# Designing a minibinder for an MmcB-related protein

The target is a protein from Rhodospirillales, annotated as related to the DNA repair protein MmcB. The sequence used here may be just one domain of it.

Target sequence: MNVAGRPTCAAAHLVDRGPQRGATKLLIELGYRVLREFPLANGRRADVIGINDRAAFVIAEVKSSLADFRSDGKWPAYVGYCDHFYFAVGPGFPVDVLPAEVGIIVADGYAGTVLRPAPLRALAAARRKALLVRFARTASSRLVAVTDEALLAAEPAP

The binder is a helical protein of 65 residues.

Starting design: MNELYERFLKMFAEVYLMVRKIKNKRLRKIIQEALDVLLEEAKGGSEEEIEEGMEILERIARLVQ

The predicted pose of the binder on its target:
């Protein structure tokens, strides 16, 4: 804790979820309901996924450093599972290295803001339906786990 | 407070990108270090401190254009 009683960089070193937290807050402010660490049908997990009242999906993938981005060749696999795709990065991230065809959220643990809007790439109807079902089932299972762990002693839903 | 800090954060990110384009490596690093300090002060800052930070960001942006 620093003098102001706020977490320092050292205090946050164990789990640096700052950009994820700020991106989540931003997406909620924009009208999305959010799940984190969301399993996609292709076997990957989206850092942040949101759905709004028009069944539009957004994914935000957190990159903590340039090395993190450069070592990740798999990010294109997320683009086909959302209508809007963002990288979410901290304020000092070198955003000019990020691909021009995706959105950019700049965020820390306190807030998030859209630096570059994500272009719309509308999901096909079949994939949208599958994502709706997967999102609903995932949310339901996680809600039960928070409220009654004994009901989920068996393995979580698909 | 969140809305004011969100405005600061966007301005900070925009100025940081401008500063990255400075060709003089030594000058670029000095300004980036100043920006890092400015960000840390804004995180714990009052509305006055955040507004002062935005004024400083505006001045940096004018200098590096």
């Amino acid at each position: 804790m620093n003098v102001a009683g706020r977490p320092t960089c050292a205090a946050a070193h164990l789990v640096d979820r700052g950009p994820q937290r700020g991106a989540t807050k931003l997406l909620i402010e924009l009208g999305y309901r959010v799940l984190r660490e969301f399993p996609l049908a292709n076997g990957r997990r989206a850092d942040v996924i949101g759905i709004n009242d028009r069944a539009a999906f957004v994914i935000a993938e957190v990159k903590s450093s340039l090395a993190d981005f450069r070592s990740d060749g798999k990010w294109p696999a997320y683009v086909g599972y959302c209508d809007h795709f963002y990288f979410a990065v901290g304020p000092g991230f070198p955003v000019d290295v990020l691909p021009a065809e995706v959105g950019i959220i700049v965020a820390d643990g306190y807030a998030g803001t859209v630096l570059r809007p994500a272009p719309l790439r509308a999901l096909a109807a079949a994939r949208r339906k599958a994502l709706l079902v997967r999102f609903a089932r995932t949310a339901s299972s996680r809600l039960v786990a928070v409220t009654d762990e004994a009901l989920l002693a068996a393995e979580p839903a698909p | 407070m969140n809305e004011l800090y969100e405005r600061f954060l966007k301005m900070f990110a925009e100025v940081y990108l401008m500063v990255r384009k400075i060709k003089n490596k030594r000058l670029r690093k000095i300004i980036q270090e100043a920006l890092d300090v400015l960000l840390e002060e804004a995180k714990g800052g009052s509305e006055e401190e955040i507004e002062e930070g935005m004024e400083i960001l505006e001045r940096i942006a004018r200098l590096v254009q």

The site centers on the target's strands and connecting turn from Val106 to Leu115. Nearby are a loop from Pro91 to Pro94 and helical stretches carrying Val95, Asp96, Leu26 and Glu29. The binder lies against this surface mainly through its first helix.

All structures and binding outcomes here are computed predictions, and none comes from an assay. Each round mutates the current lead, meaning the best binder so far, and is compared with it. Mutations are discarded unless the variant becomes the new lead.

## The first helix against the target's strands

Round 1 changes leucine 9 to methionine and leucine 39 to isoleucine, which shifts predicted binding unfavorably. In the current lead, Leu9 rests against the target's Pro91, Val106, Ala107 and Ala111, while Leu39 reaches Pro91 from the second helix. The variant cannot be placed reliably on the target. Both replacements are hydrophobic, so shape may matter here, though either could be responsible.

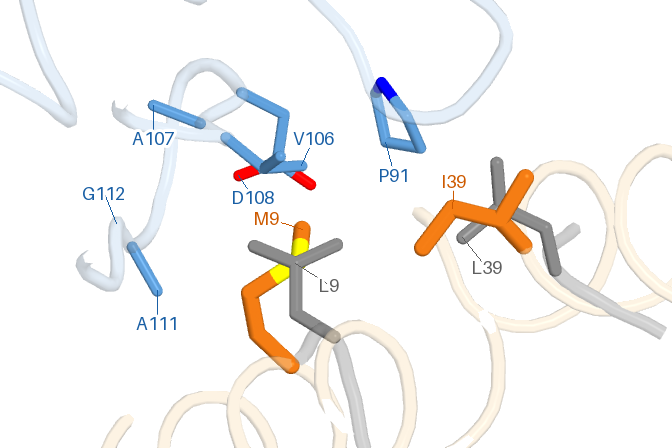
Leucine 9 to methionine and leucine 39 to isoleucine near target Pro91, Val106 and Ala111, with old side chains gray, new ones orange and target residues blue. These views use one predicted model apiece and draw its polar contacts as dashes; a bond that most other predictions lack is treated as absent in the text.

Round 2 changes glutamate 6 to lysine, and the predicted verdict is improved binding. The binder's Glu6 sits near the target's Glu29, negative beside negative. Lys6 forms a salt bridge there instead and lies against target Thr113, while binder Leu9 gains contact with target Asp108. Relieving the repulsion probably contributes to the gain. This variant becomes the current lead.

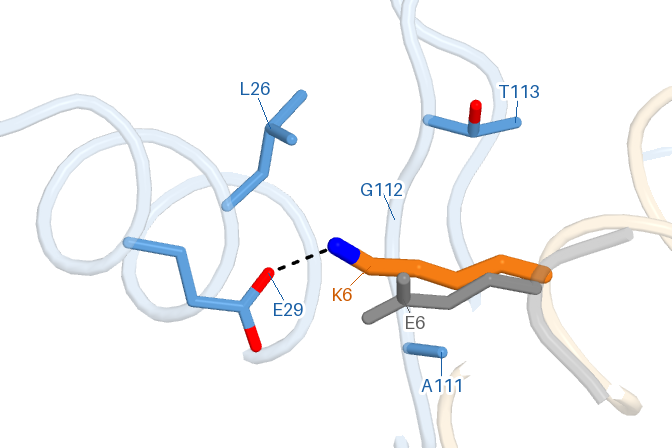
Glutamate 6 to lysine, with target Glu29 and Thr113.

In round 3, leucine 9 to alanine and lysine 10 to arginine leave the predicted hold on the target much looser. The lead's Leu9 contacts target Pro91, Asp108 and Ala111, whereas Lys10 only grazes Thr113, Val114 and Leu115. No dependable binding arrangement emerges for the variant. Shrinking the well-packed leucine is the likelier cause, since alanine would leave a gap.

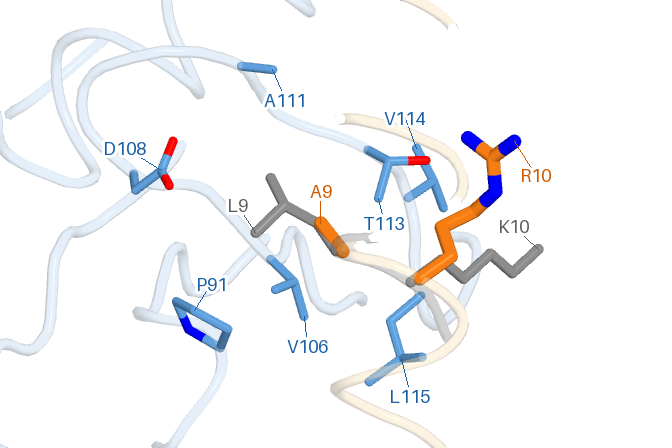
Leucine 9 to alanine and lysine 10 to arginine, overlaid on the earlier design's pose near target Pro91, Ala111 and Thr113.

Round 4 pairs lysine 10 to leucine with alanine 13 to glutamate, and predicted binding suffers badly. The binder's Lys10 is peripheral, but its Ala13 sits directly against target Val106. The variant's position on the target is again uncertain. Pressing a charged group onto this nonpolar surface is plausibly costly, although the leucine may contribute.

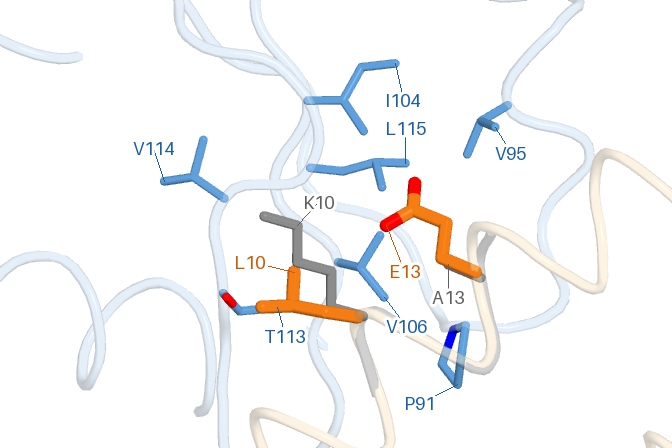
Lysine 10 to leucine and alanine 13 to glutamate, overlaid on the earlier design's pose near target Val106 and Leu115.

In round 5, under leucine 9 to asparagine and glutamate 14 to methionine, predicted affinity moves sharply downward. The lead's Glu14 touches target Leu115, which should be an acceptable neighbor for methionine. With no trustworthy model of the new complex, suspicion falls mainly on Asn9, a polar amide replacing the leucine beside target Pro91 and Ala111.

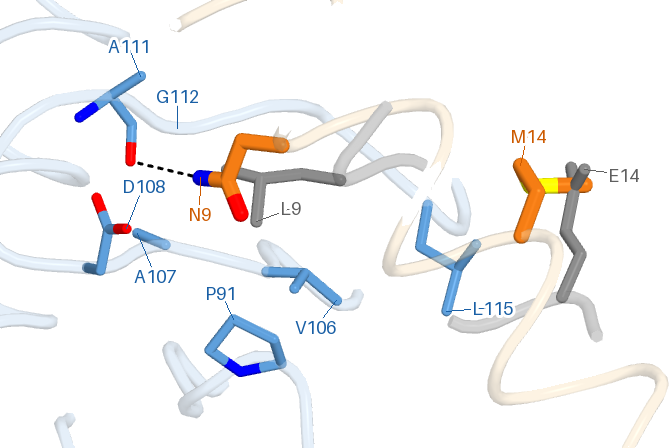
Leucine 9 to asparagine and glutamate 14 to methionine, with target Pro91, Ala111 and Leu115.

## The Gly92 loop and the charged edges

Round 6 places tyrosine 16 to asparagine and glutamate 47 to arginine in the current lead, shifting predicted binding favorably. Tyr16 simply leans on the target's Gly92. Asn16 keeps that contact and adds a hydrogen bond to its backbone, which is accessible because glycine has no side chain. Position 47, in the binder's third helix, has no lasting target contact either way, so Asn16 probably matters more. Both mutations are carried forward.

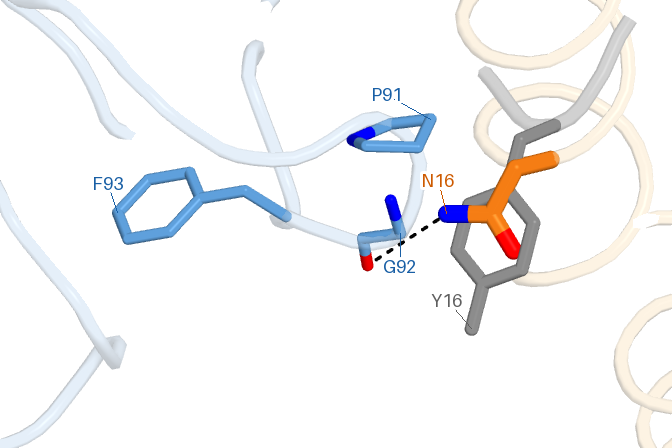
Tyrosine 16 to asparagine, with target Pro91, Gly92 and Phe93.

For round 7, lysine 6 to asparagine with lysine 43 to aspartate, the computed verdict is much worse binding. The shorter Asn6 gives up the salt bridge to target Glu29 and the packing on Gly112 and Thr113. In a binder loop, Asp43 only brushes target Tyr110, which Lys43 rests against. The binder also loses the Asn16 hydrogen bond and Leu9's contact with target Asp108. Lost reach at either mutated position could underlie the decline.

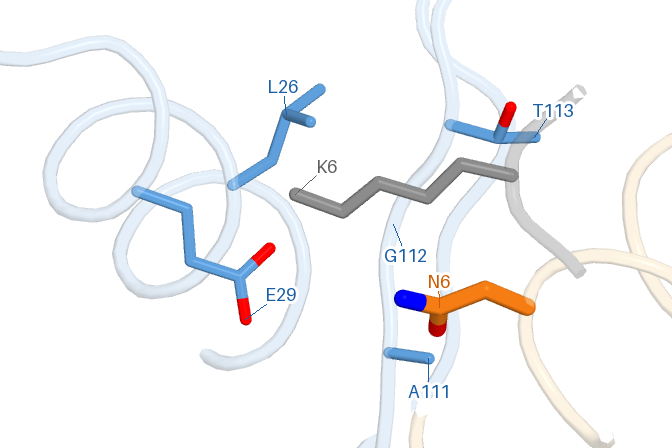
Lysine 6 to asparagine, with target Glu29, Gly112 and Thr113.

In round 8, glutamate 14 to leucine and leucine 17 to asparagine leave the predicted hold tighter. Leu14 keeps the contact with target Leu115, now pairing two hydrophobic side chains. Asn17 still lies against target Val95 and Asp96 but adds a hydrogen bond to the aspartate, and binder Lys21 gains a salt bridge to it too. Each mutation seems to suit its neighbors better, though their contributions cannot be separated. Both enter the current lead.

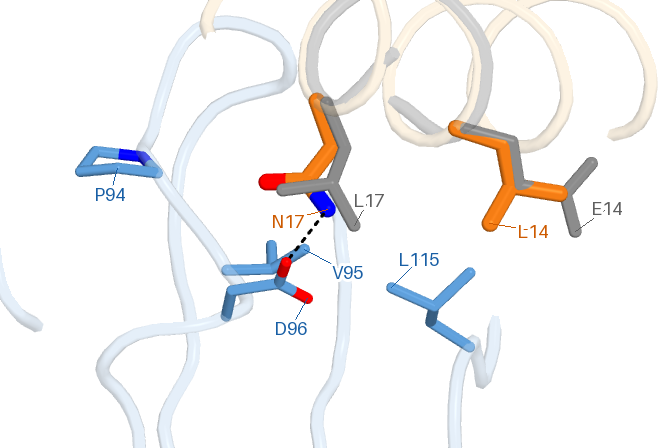
Glutamate 14 to leucine and leucine 17 to asparagine, with target Val95, Asp96 and Leu115.

With round 9, asparagine 16 to leucine and glutamate 58 to arginine, predicted binding suffers. Leu16 still touches target Gly92, but its side chain cannot hydrogen bond to the backbone. Position 58, in the binder's third helix, stays clear of the target, so the missing bond is the natural suspect.

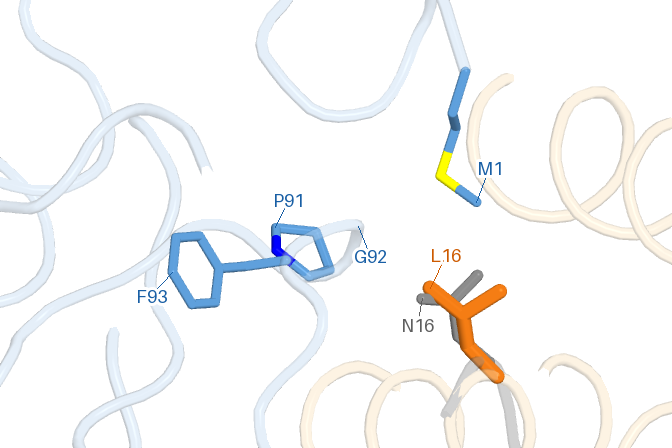
Asparagine 16 to leucine, with target Pro91, Gly92 and Phe93.

## The surface around Val106 and the binder's supporting helices

In round 10, under alanine 13 to phenylalanine and glycine 53 to alanine, predicted affinity moves downward. Where Ala13 touches only target Val106, the ring also reaches Val89, Pro91, Phe93, Val95 and Leu115. Binder Asn17 gains backbone hydrogen bonds to target Phe93 and Val95 but stops packing on Asp96, and Asn16 loses Gly92 entirely. Position 53 is off the interface. The ring may gain its contacts at the expense of the helix's overall fit.

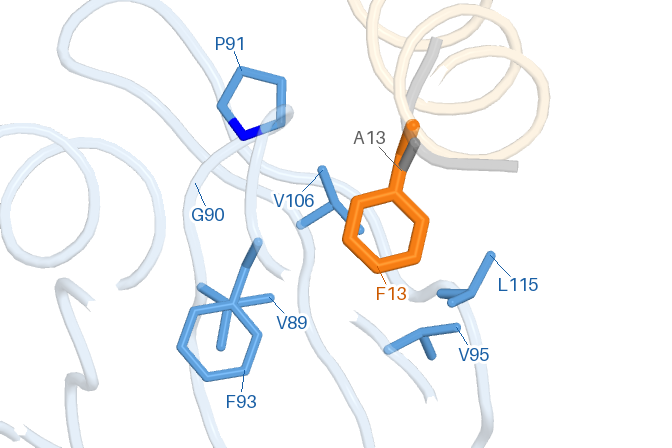
Alanine 13 to phenylalanine, with target Pro91, Phe93, Val95 and Val106.

Round 11 combines alanine 13 to phenylalanine with leucine 39 to glycine, and predicted binding shifts unfavorably. Phe13 makes the same broad contacts, while Gly39 gives up target Pro91 and may weaken the second helix. Binder Leu9 trades target Ala111 for Val106 and Ala107, and Asn16 gains a bond to the Pro91 backbone. Binder Lys6 and Leu14 lose target Gly112 and Leu115, respectively, which suggests that the first helix sits differently.

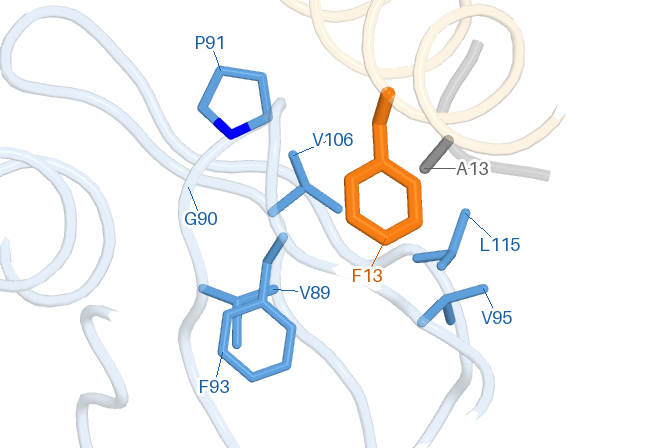
Alanine 13 to phenylalanine, with target Val89, Pro91, Val106 and Leu115.

Round 12 changes the binder's lysine 29 to glutamate and glutamate 58 to arginine, and the predicted verdict is roughly steady. Neither position, in the second and third helices respectively, engages the target before or after. The apparent tolerance of Arg58 supports blaming Leu16 in round 9.

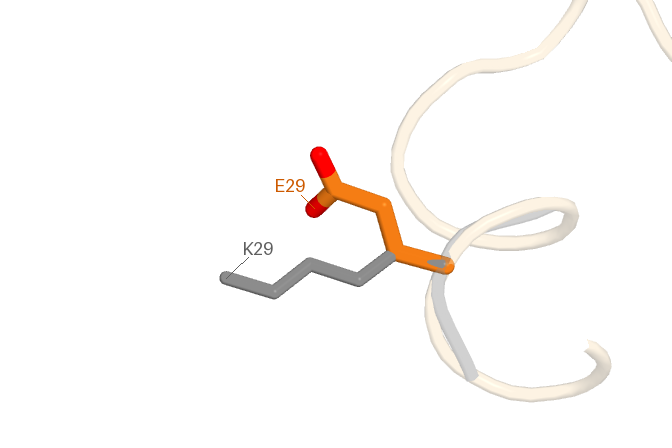
Lysine 29 to glutamate, with the old binder overlaid on the new pose and no target residue close enough to draw.

## The turn at Asp108 and the center of the site

In round 13, tyrosine 5 to tryptophan and phenylalanine 12 to asparagine leave the predicted hold far looser. Trp5 preserves the tyrosine's hydrogen bond and packing with target Asp108 but loses Tyr110 and Ala111. Asn12 hardly reaches target Pro91, which Phe12 covers. Binder Leu9 also leaves Pro91, and Asn16 loses its bond to target Gly92. Uncovering the proline probably hurts, though the tryptophan may share the blame.

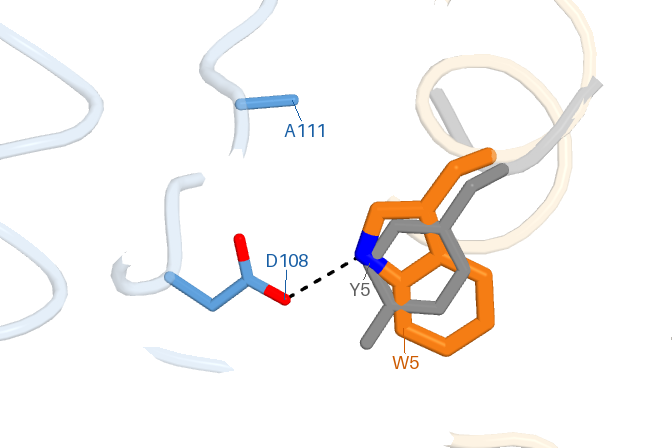
Tyrosine 5 to tryptophan near target Asp108 and Ala111, with the old binder overlaid on the new pose.

Round 14 brings alanine 13 to tyrosine and lysine 43 to arginine, and predicted binding suffers greatly. Tyr13 spreads over the same surface as phenylalanine and hydrogen bonds to the target's Phe93 backbone. Arg43 keeps target Tyr110 and adds a salt bridge to Asp108. However, binder Asn16 abandons target Gly92 for the Pro91 backbone, and Leu9 again trades Ala111 for Val106 and Ala107. Crowding at position 13 is plausible, but the contacts alone do not explain so large a drop.

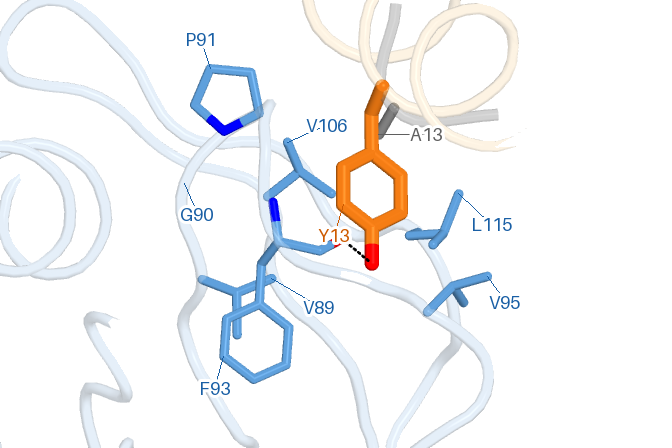
Alanine 13 to tyrosine, with target Pro91, Phe93, Val95 and Val106.

In round 15, under leucine 9 to threonine and leucine 14 to glutamine, predicted affinity falls steeply. Thr9 retains target Pro91 but loses Asp108 and Ala111. Gln14 still touches target Leu115, now with a polar side chain. Binder Tyr5 and Lys6 lose target Ala111 and Gly112, respectively, suggesting that the smaller threonine supports this end of the interface poorly.

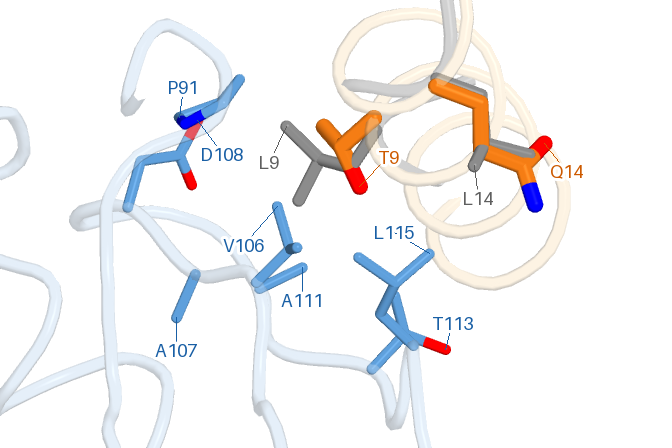
Leucine 9 to threonine and leucine 14 to glutamine, with target Pro91, Ala111 and Leu115.

Round 16 introduces alanine 13 to phenylalanine with isoleucine 30 to serine, shifting predicted binding unfavorably. Phe13 makes its familiar contacts, and binder Asn17 bonds to the target's Phe93 backbone, but Asn16 loses Gly92 and Leu9 slides as in round 14. Position 30 is away from the target, though serine could weaken the binder's fold. A decline alongside each different partner mutation points to the phenylalanine itself.

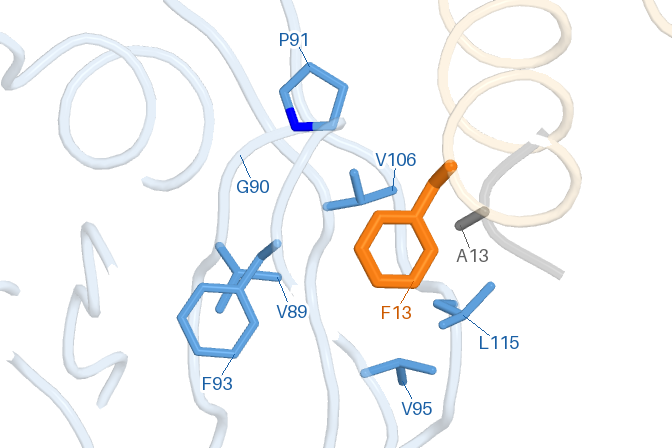
Alanine 13 to phenylalanine, with target Phe93, Val95, Val106 and Leu115.

For round 17, tyrosine 5 to arginine and lysine 6 to methionine, the computed verdict is about steady, so the current lead stays. Arg5 replaces the hydrogen bond to target Asp108 with a salt bridge and keeps Tyr110 and Ala111. Met6 retains target Thr113 but loses Gly112 and the Glu29 salt bridge. Binder Leu9 gains target Ala107, while Lys43 leaves Tyr110. The gains and losses may cancel, and the Glu29 bridge appears replaceable.

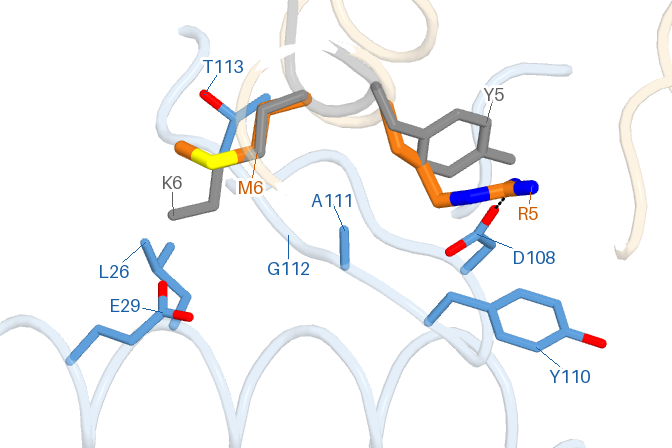
Tyrosine 5 to arginine and lysine 6 to methionine, with target Glu29, Asp108, Tyr110 and Thr113.

## The whole interface

The best design overall comes from round 8. It carries glutamate 6 to lysine, glutamate 14 to leucine, tyrosine 16 to asparagine, leucine 17 to asparagine and glutamate 47 to arginine. It is predicted to bind far better than the starting design, with a confidently modelled interface.

Final design: MNELYKRFLKMFALVNNMVRKIKNKRLRKIIQEALDVLLEEAKGGSREEIEEGMEILERIARLVQ

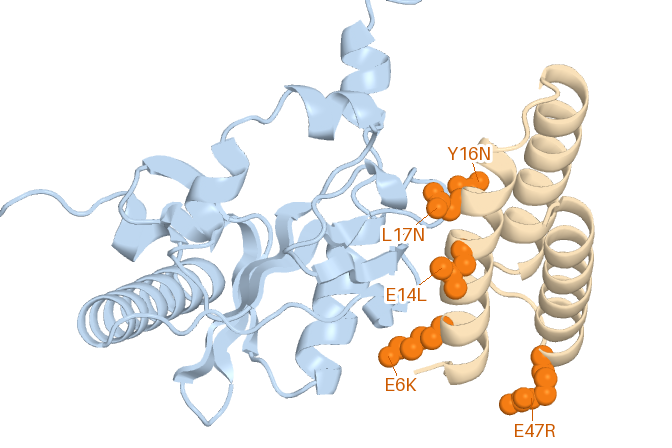
The final complex, with the target pale blue, the binder pale orange and side chains that differ from the start as orange spheres.

The predictions favor a closely fitted hydrophobic center, with binder Leu9, Phe12 and Leu39 around target Pro91, a small Ala13 against Val106, and Leu14 beside Leu115. Every variant that replaces Leu9 or Ala13 fares worse, although each also carries another mutation.

At the edges, they favor side chains matched to the target's polar groups. Binder Asn16 bonds to the Gly92 backbone, while Asn17 and Lys21 engage Asp96. Position 5 suits a residue that bonds to target Asp108 while covering Tyr110 and Ala111, as tyrosine and arginine do. Position 6 suits a long side chain without negative charge that reaches target Thr113, with lysine the best supported. Binder Arg20 and Lys43 complete the rim at target Pro94 and Tyr110.

The predictions argue against an acid facing target Glu29, a small or polar residue at binder position 9, a purely nonpolar one at 16, and an acid or aromatic ring at 13, even when that ring touches more of the target.